Side-chain replacements in a nanobody against a Tremellomycetes A/B barrel protein

A valine on one of the target's helices stood out at this site, enclosed by a cluster of framework side chains from the starting nanobody. The target was a stress-response A/B barrel domain-containing protein from Tremellomycetes, and the binder was a 118-residue VHH. All structures and effects on binding here were computed estimates, not measurements.

Target sequence: MGKIVHIVLWKLKGPIANHEVAKEAISALYKVPGAEVMKLGPPLLDGRAKGFNWGLYSIFSSAEALQKYAVSEAHVKVVENNVKPNVEDLIAYDFELDE

Starting binder: QVQLVESGGGLVQPGGSLRLSCAASGFSFSDYSMTWVRQAPGKGPEWIAVIHINGKTLRTDSTKGRFTISRDNAKNTLYLQMTSLKPEDTALYYCAKYDQDFIWWKYRGPGTQVTVSS

Modelled complex:
């Protein structure tokens, strides 16, 4: 089974002054185990980003690994305490790397 | 208004079988992936299986071959067929609405208890 790319794009809540605190809070995702790769970053060209202003790129070894990560207590706690309070909208997009 | 209600749990002897059901309402059932997650006393949640909108299934290796997830979209019902049950399968089994943002196990039922004991 192929590796999974897990992408999440967020619209951060509130005025720009709040966004650095929000990004710091969301960085707690780096402490959640399960991903082979996890990177957070801004859009390179914000004019095309449709208001989404923070993004997650991650790689999982398998679809099973992604499911175990998603259900894990560590992931749930970070999402509820660190992510949801700081975001007003999201797009999630997952796909399998062929081979 | 998402509502999920699990049923079919109970006490069984090792080697036994159970079929769990999950009645769904308040959302368009056929448009969402659905999952079973279990939680044993003193342990964190353990993902068991998922069935996607296209009917494809994936299940955890530890139960592979013993547990089969299925759905009936006409009845808005999710199933878990469990066979060859072992004491380590003792847990509260939750039906949950799966979606891609992974923040959704608050969209689960109250669970149905499965106890495997001689």
């Amino acid at each position: 089974m192929g590796k999974i790319v897990h992408i999440v794009l967020w619209k951060l809540k509130g005025p720009i002054a709040n966004h650095e605190v929000a990004k710091e809070a969301i960085s707690a995702l780096y402490k959640v185990p399960g991903a082979e790769v996890m990177k957070l970053g801004p859009p390179l060209l914000d004019g095309r980003a449709k208001g989404f202003n923070w993004g997650l790129y991650s790689i999982f070894s398998s679809a099973e690994a992604l499911q175990k990560y998603a259900v894990s207590e560590a992931h749930v706690k970070v999402v509820e305490n660190n992510v949801k309070p700081n975001v007003e909208d999201l797009i999630a997009y997952d796909f399998e790397l062929d081979e | 208004q998402v509502q999920l209600v699990e049923s079919g749990g109970g006490l069984v002897q090792p080697g036994g079988s159970l079929r769990l059901s999950c009645a769904a309402s308040g959302f368009s059932f056929s448009d969402y992936s659905m999952t079973w997650v279990r939680q044993a006393p003193g342990k964190g949640p353990e993902w068991i299986a998922v069935i996607h909108i296209n009917g494809k299934t994936l299940r955890t290796d530890s139960t592979k071959g013993r547990f089969t997830i299925s759905r009936d979209n006409a009845k808005n019902t999710l199933y878990l067929q469990m066979t060859s049950l072992k004491p380590e399968d003792t847990a509260l089994y939750y039906c949950a609405k799966y979606d891609q943002d992974f923040i959704w196990w608050k969209y689960r039922g109250p669970g149905t208890q499965v106890t495997v004991s001689s």

Numbered sequentially along each chain, without an antibody scheme, that valine was target V71, and its partners were binder V37, P45 and W47. Binder CDR2 and the adjacent framework covered target A63, E64, Q67 and K68, while CDR3 reached Q67 and a mostly nonpolar surface formed by L66, A70, V76, V79 and L90. Each variant was made from and compared with the reference, the best design up to that point.

1. Modeling suggested that, upon L58→Q/Y98→M, the binder lost much of its affinity for the target. In the reference, L58 in CDR2 lay against target A63 and E64, and Y98 in CDR3 hydrogen-bonded to target Q67. The variant could not be placed reliably, so its contacts were unknown. Either the added polarity at 58 or the missing ring at 98 could have been responsible.

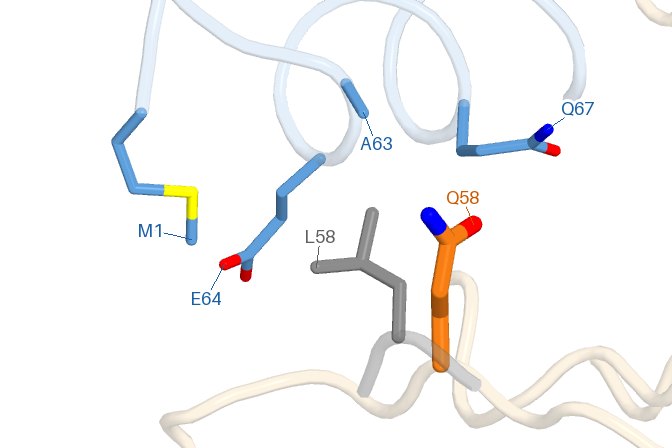
Binder L58→Q near target A63, E64 and Q67, with the old side chain in gray, the new one in orange and target residues in blue. Throughout, dashed lines are the polar contacts of just the one model drawn; the text follows the consensus of the predictions, so the two can differ.

2. In this model, L58→M/R59→H appeared to leave the binder far worse at binding the target. Of these CDR2 residues, R59 had only grazed target E64, whereas L58 had rested on both A63 and E64. That made the leucine the likelier loss, but neither replacement was tested alone, and no dependable complex emerged.

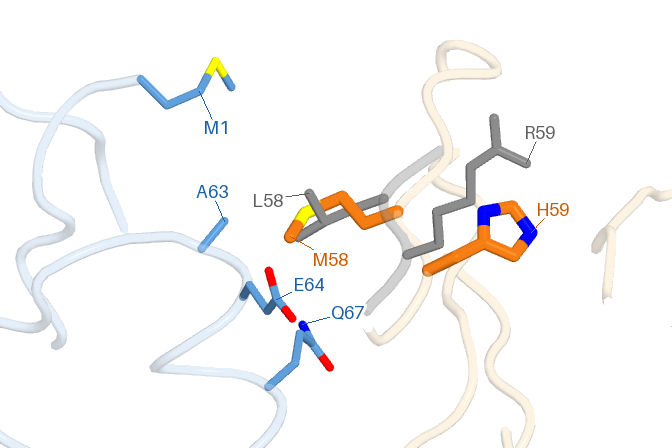
Binder L58→M/R59→H near target A63, E64 and Q67.

3. The F102→K/W105→F variant showed greatly reduced predicted binding. In CDR3, F102 had contacted target L66 and A70, and W105 had contacted target V76. The new binding geometry was uncertain. A charged lysine would plausibly be costly against such nonpolar residues, although the smaller ring at 105 may also have mattered.

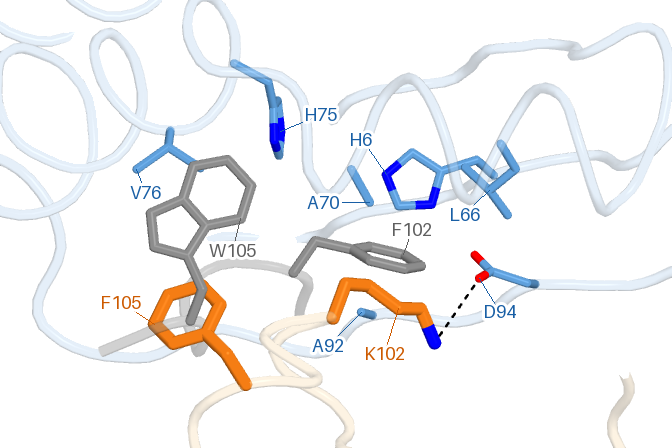
Binder F102→K/W105→F with target H6, L66, A70, H75 and V76.

4. With D101→W, the binder was predicted to bind far more strongly than the reference. The CDR3 aspartate had reached only target L90, whereas the tryptophan spread across V79, V83, K84, V87 and L90. Binder Y98 also gained contact with target A70, and binder F102 with target H75. The broad indole probably buried a hydrophobic patch that a short carboxylate had covered poorly. This variant became the reference.

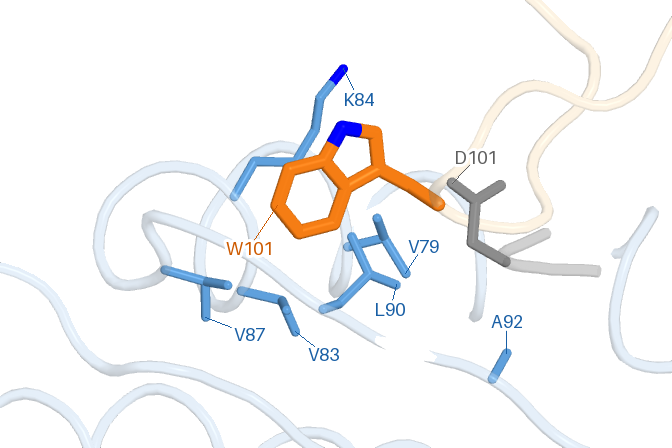
Binder D101→W with target V79, V83, K84, V87 and L90.

5. In the presence of Y98→E, modeled binding appeared diminished. The tyrosine had hydrogen-bonded to target Q67 while lying against Q67, A70 and V71, but glutamate only brushed Q67. Binder P45, W101 and F102 also lost contact with target V71, V83 and H6, respectively. A polar group apparently could not stand in for the ring's packing surface.

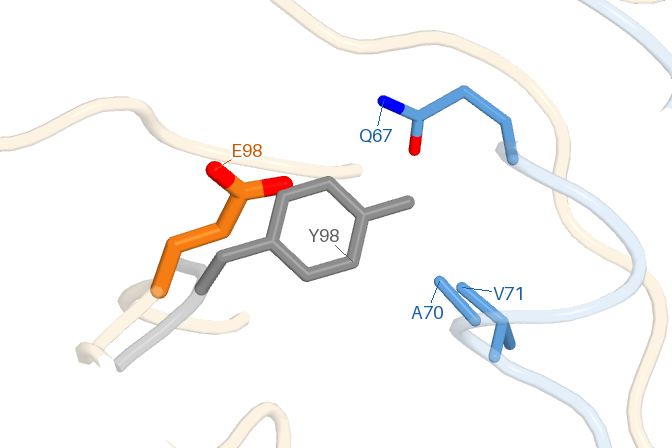
Binder Y98→E beside target Q67, A70 and V71.

6. Modeling suggested that I103→F/K106→D cost the binder a great deal of affinity. In CDR3, I103 had fitted against target V76, V79 and E80, and K106 had sat near the like charge of target K84. Reversing that charge looked favorable in principle, yet the variant had no reliable placement. Crowding by phenylalanine was one possible cause, but the two effects could not be separated.

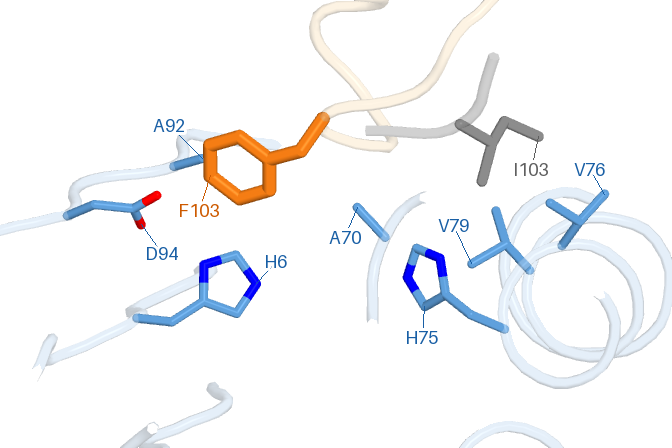
Binder I103→F, laid onto the earlier design's pose, near target A70, H75, V76 and V79.

7. In this model, I103→V appeared to leave the binder no better or worse at binding. Valine kept the contacts with target V76 and V79 and gave up E80. Elsewhere, binder D99 gained a salt bridge to target K84 but approached the like charge of E80. A smaller branched side chain seemed sufficient at 103, though the reference kept its isoleucine.

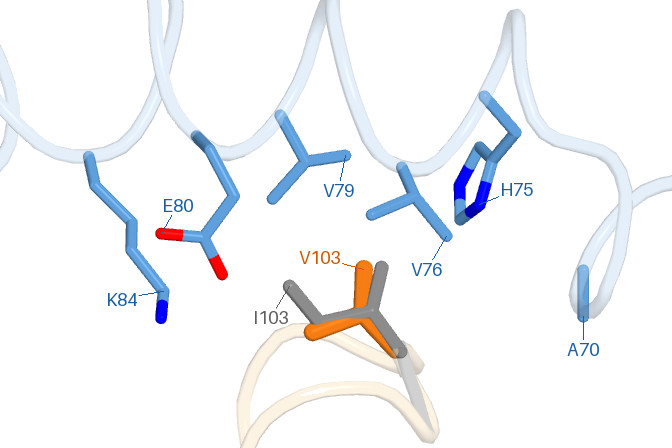
Binder I103→V with target V76, V79, E80 and K84.

8. The D99→L variant showed sharply reduced binding in the prediction. This CDR3 aspartate had made only marginal contact with target K84, and the leucine variant gave no trustworthy complex. The contacts did not explain so large a loss; the aspartate may have helped to shape the loop.

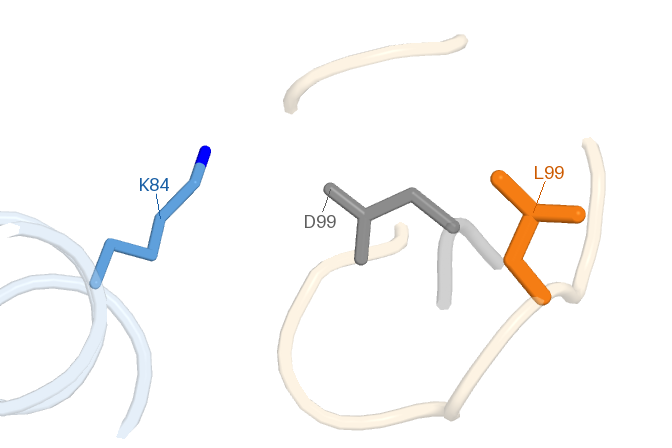
Binder D99→L, laid onto the earlier design's pose, near target K84.

9. The binder carrying F102→V was predicted to bind far more weakly than the reference. Phenylalanine had sat among target H6, L66, A70 and H75, of which valine reached only A70. Binder V37 and P45 also lost target V71, and binder Y98 lost target A70. Leaving this pocket underfilled appeared to loosen the interface well beyond the replaced residue.

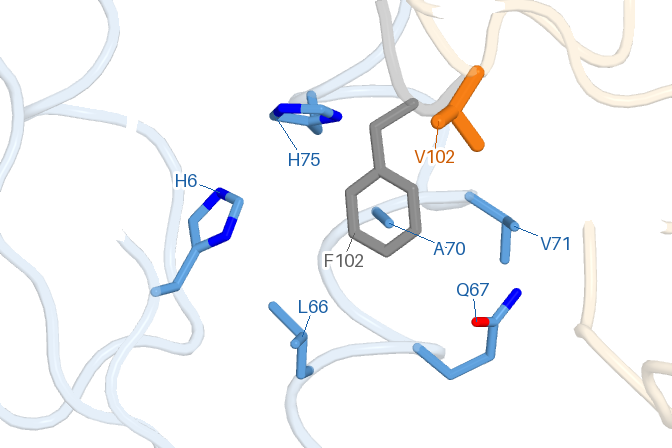
Binder F102→V among target H6, L66, A70, V71 and H75.

10. In the presence of Y98→F/W101→Y, predicted binding appeared essentially unaffected. Binder F98 retained target A70 and V71 without the hydrogen bond to Q67, and binder Y101 covered the same residues as tryptophan had. Binder D99 gained a salt bridge to target K84, while binder F102 lost target H6 and H75. Aromatic packing seemed to matter more than the exact ring, although opposing effects could have cancelled. Neither replacement was kept.

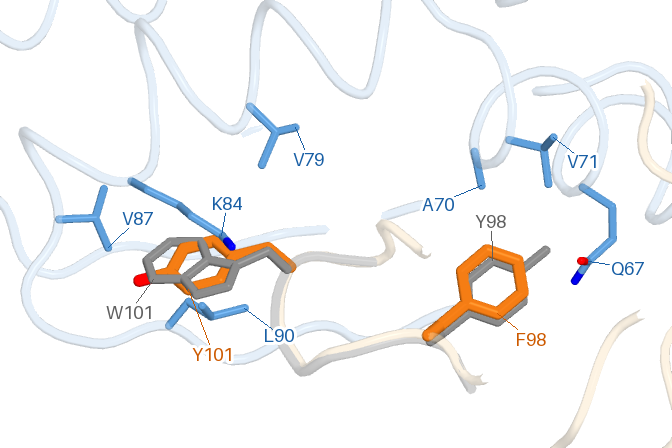
Binder Y98→F/W101→Y with target Q67, A70, V71, V79, K84, V87 and L90.

11. Modeling suggested that, upon W105→T, the binder gained a great deal of affinity. The bulky tryptophan had scarcely reached target V76 in the reference, whereas threonine settled against it. That modest change did not fully explain the gain, but a compact side chain may have let CDR3 seat more easily. This variant, carrying W101 and T105, became the reference.

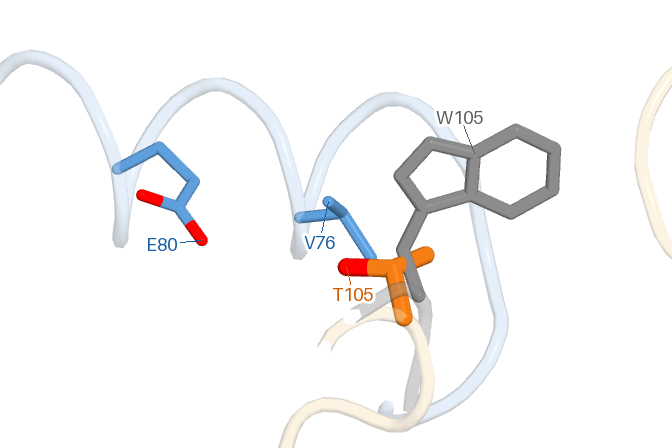
Binder W105→T beside target V76 and E80.

12. In this model, Y98→I appeared to leave the binder much worse at binding. Isoleucine made no lasting target contact, giving up the hydrogen bond to Q67 and the packing against Q67, A70 and V71. Binder W47 lost target K68, and binder K106 came near the positive charge of target K84. Hydrophobicity alone seemed inadequate here without the reach of a ring.

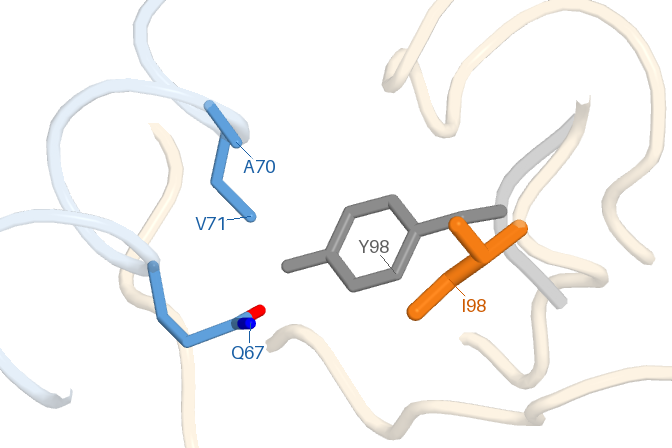
Binder Y98→I beside target Q67, A70 and V71.

13. The F102→W variant showed reduced predicted binding. Tryptophan kept target H6, L66 and A70 but exchanged H75 for Y69. Along CDR3, Y98, Q100 and W101 lost packing against target Q67, L90 and V83, respectively. The larger ring probably fitted the pocket only by shifting its neighbors in the loop.

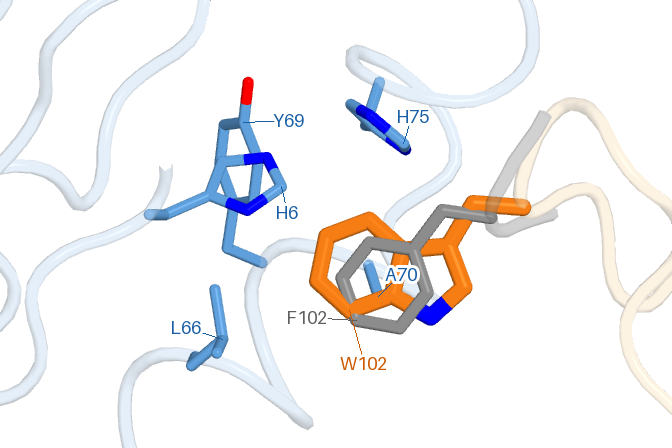
Binder F102→W among target H6, L66, Y69, A70 and H75.

14. With V50→I/I103→V, the binder was predicted to bind more strongly than the reference. I50 in CDR2 lay against target Q67, as valine had, while binder V103 kept target V76 and V79 and released E80. Since I103→V alone had been neutral, fuller packing at 50 was a plausible source of the gain, although that earlier comparison preceded W105→T. Both replacements entered the reference.

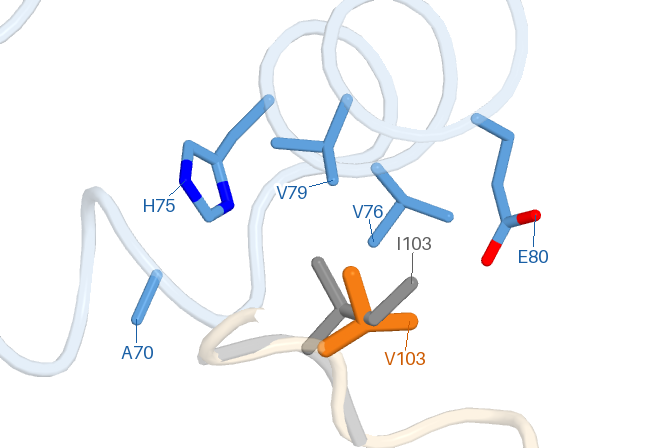
Binder I103→V with target V76, V79 and E80.

15. In the presence of W101→D/W104→F, modeled binding appeared greatly diminished. Binder W101 had covered target V83, K84, V87 and L90; aspartate merely skimmed L90, which binder Q100 no longer reached. F104 in CDR3 touched target A70, V71 and V76 but lacked the indole NH with which W104 had bonded to the V71 backbone. Variant 4 pointed to position 101 as a major cause, leaving the cost at 104 unresolved.

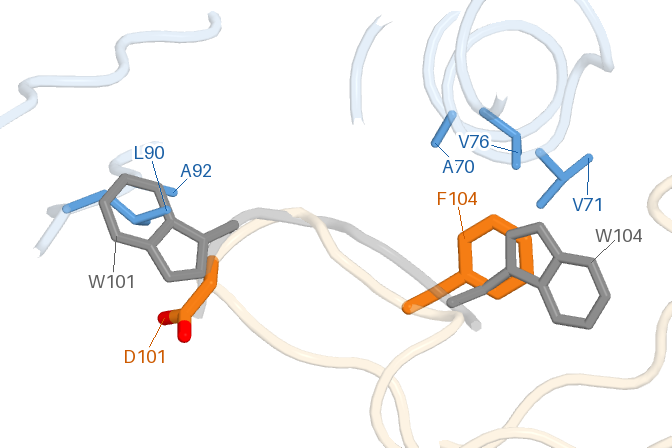
Binder W101→D/W104→F, with the old binder laid onto the new pose, near target A70, V71, V76 and L90.

16. Modeling suggested that, upon F102→R, the binder lost affinity. Arginine retained target A70 and formed a salt bridge with target D94, but left H6, L66 and H75. Binder W47 also lost target K68. The new charge pair apparently did not repay the loss of aromatic packing.

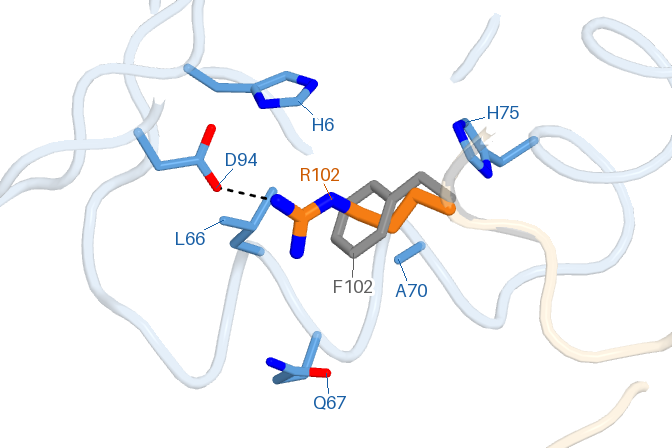
Binder F102→R with target H6, L66, A70, H75 and D94.

17. In this model, Y98→V/W101→V appeared to leave the binder far worse at binding. V98 held none of the tyrosine's contacts with target Q67, A70 and V71. Binder V101 touched target V79 and L90 but missed V83, K84 and V87. Binder W47 and F102 lost target K68 and H75, respectively, and binder K106 approached the like charge of target K84. Both valines were probably too short, though their separate costs were unknown.

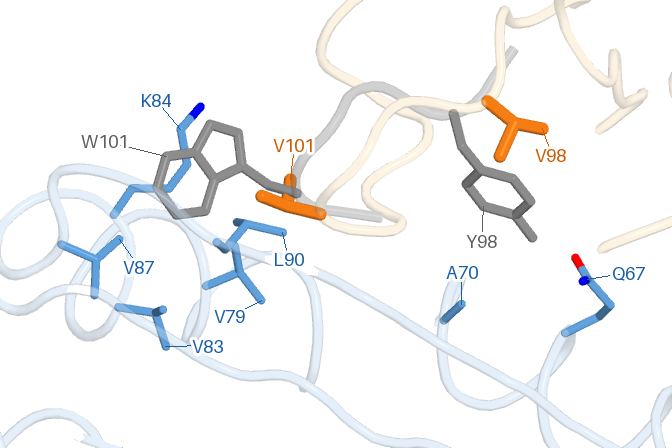
Binder Y98→V/W101→V with target Q67, A70, V79, V83, K84, V87 and L90.

The best design overall was variant 14, which carried V50→I/D101→W/I103→V/W105→T and was predicted to bind far more strongly than the start.

Final binder: QVQLVESGGGLVQPGGSLRLSCAASGFSFSDYSMTWVRQAPGKGPEWIAIIHINGKTLRTDSTKGRFTISRDNAKNTLYLQMTSLKPEDTALYYCAKYDQWFVWTKYRGPGTQVTVSS

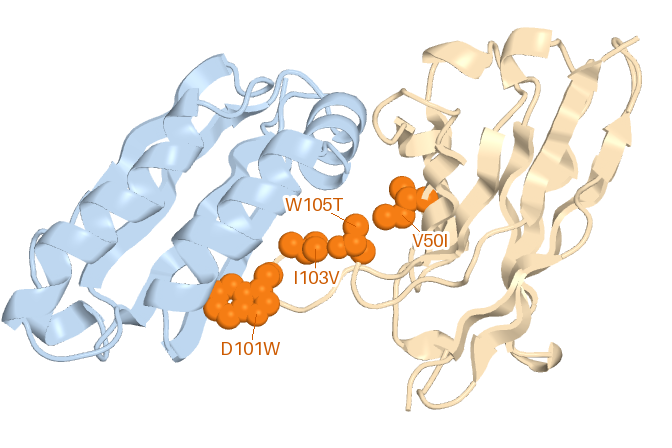
The whole final complex, with the target in pale blue, the binder in pale orange and side chains that differ from the start as orange spheres.

The predictions favored a binder that covered the target helix around V71 and presented aromatic CDR3 side chains to the nonpolar surface beside it. Binder V37, P45 and W47 enclosed target V71, and binder W104 hydrogen-bonded to its backbone. Aliphatic I50 and L58 of the binder lay against target Q67 and the A63 and E64 pair, respectively. Binder T60 and D61 added hydrogen bonds to target E64, and D61 a salt bridge to target K68, though none of these supporting positions was varied alone.

The clearest predicted preferences were in CDR3: an aromatic ring at 98 over target A70 and V71, a broad aromatic at 101 across target V83, K84, V87 and L90, and phenylalanine at 102 among target H6, L66, A70 and H75. Near target V76, the predictions favored compact branched residues, valine or isoleucine at binder 103 and threonine at 105. They weighed against charged or short aliphatic side chains at 98, 101 and 102, tryptophan at 102 or 105, and leucine in place of binder D99.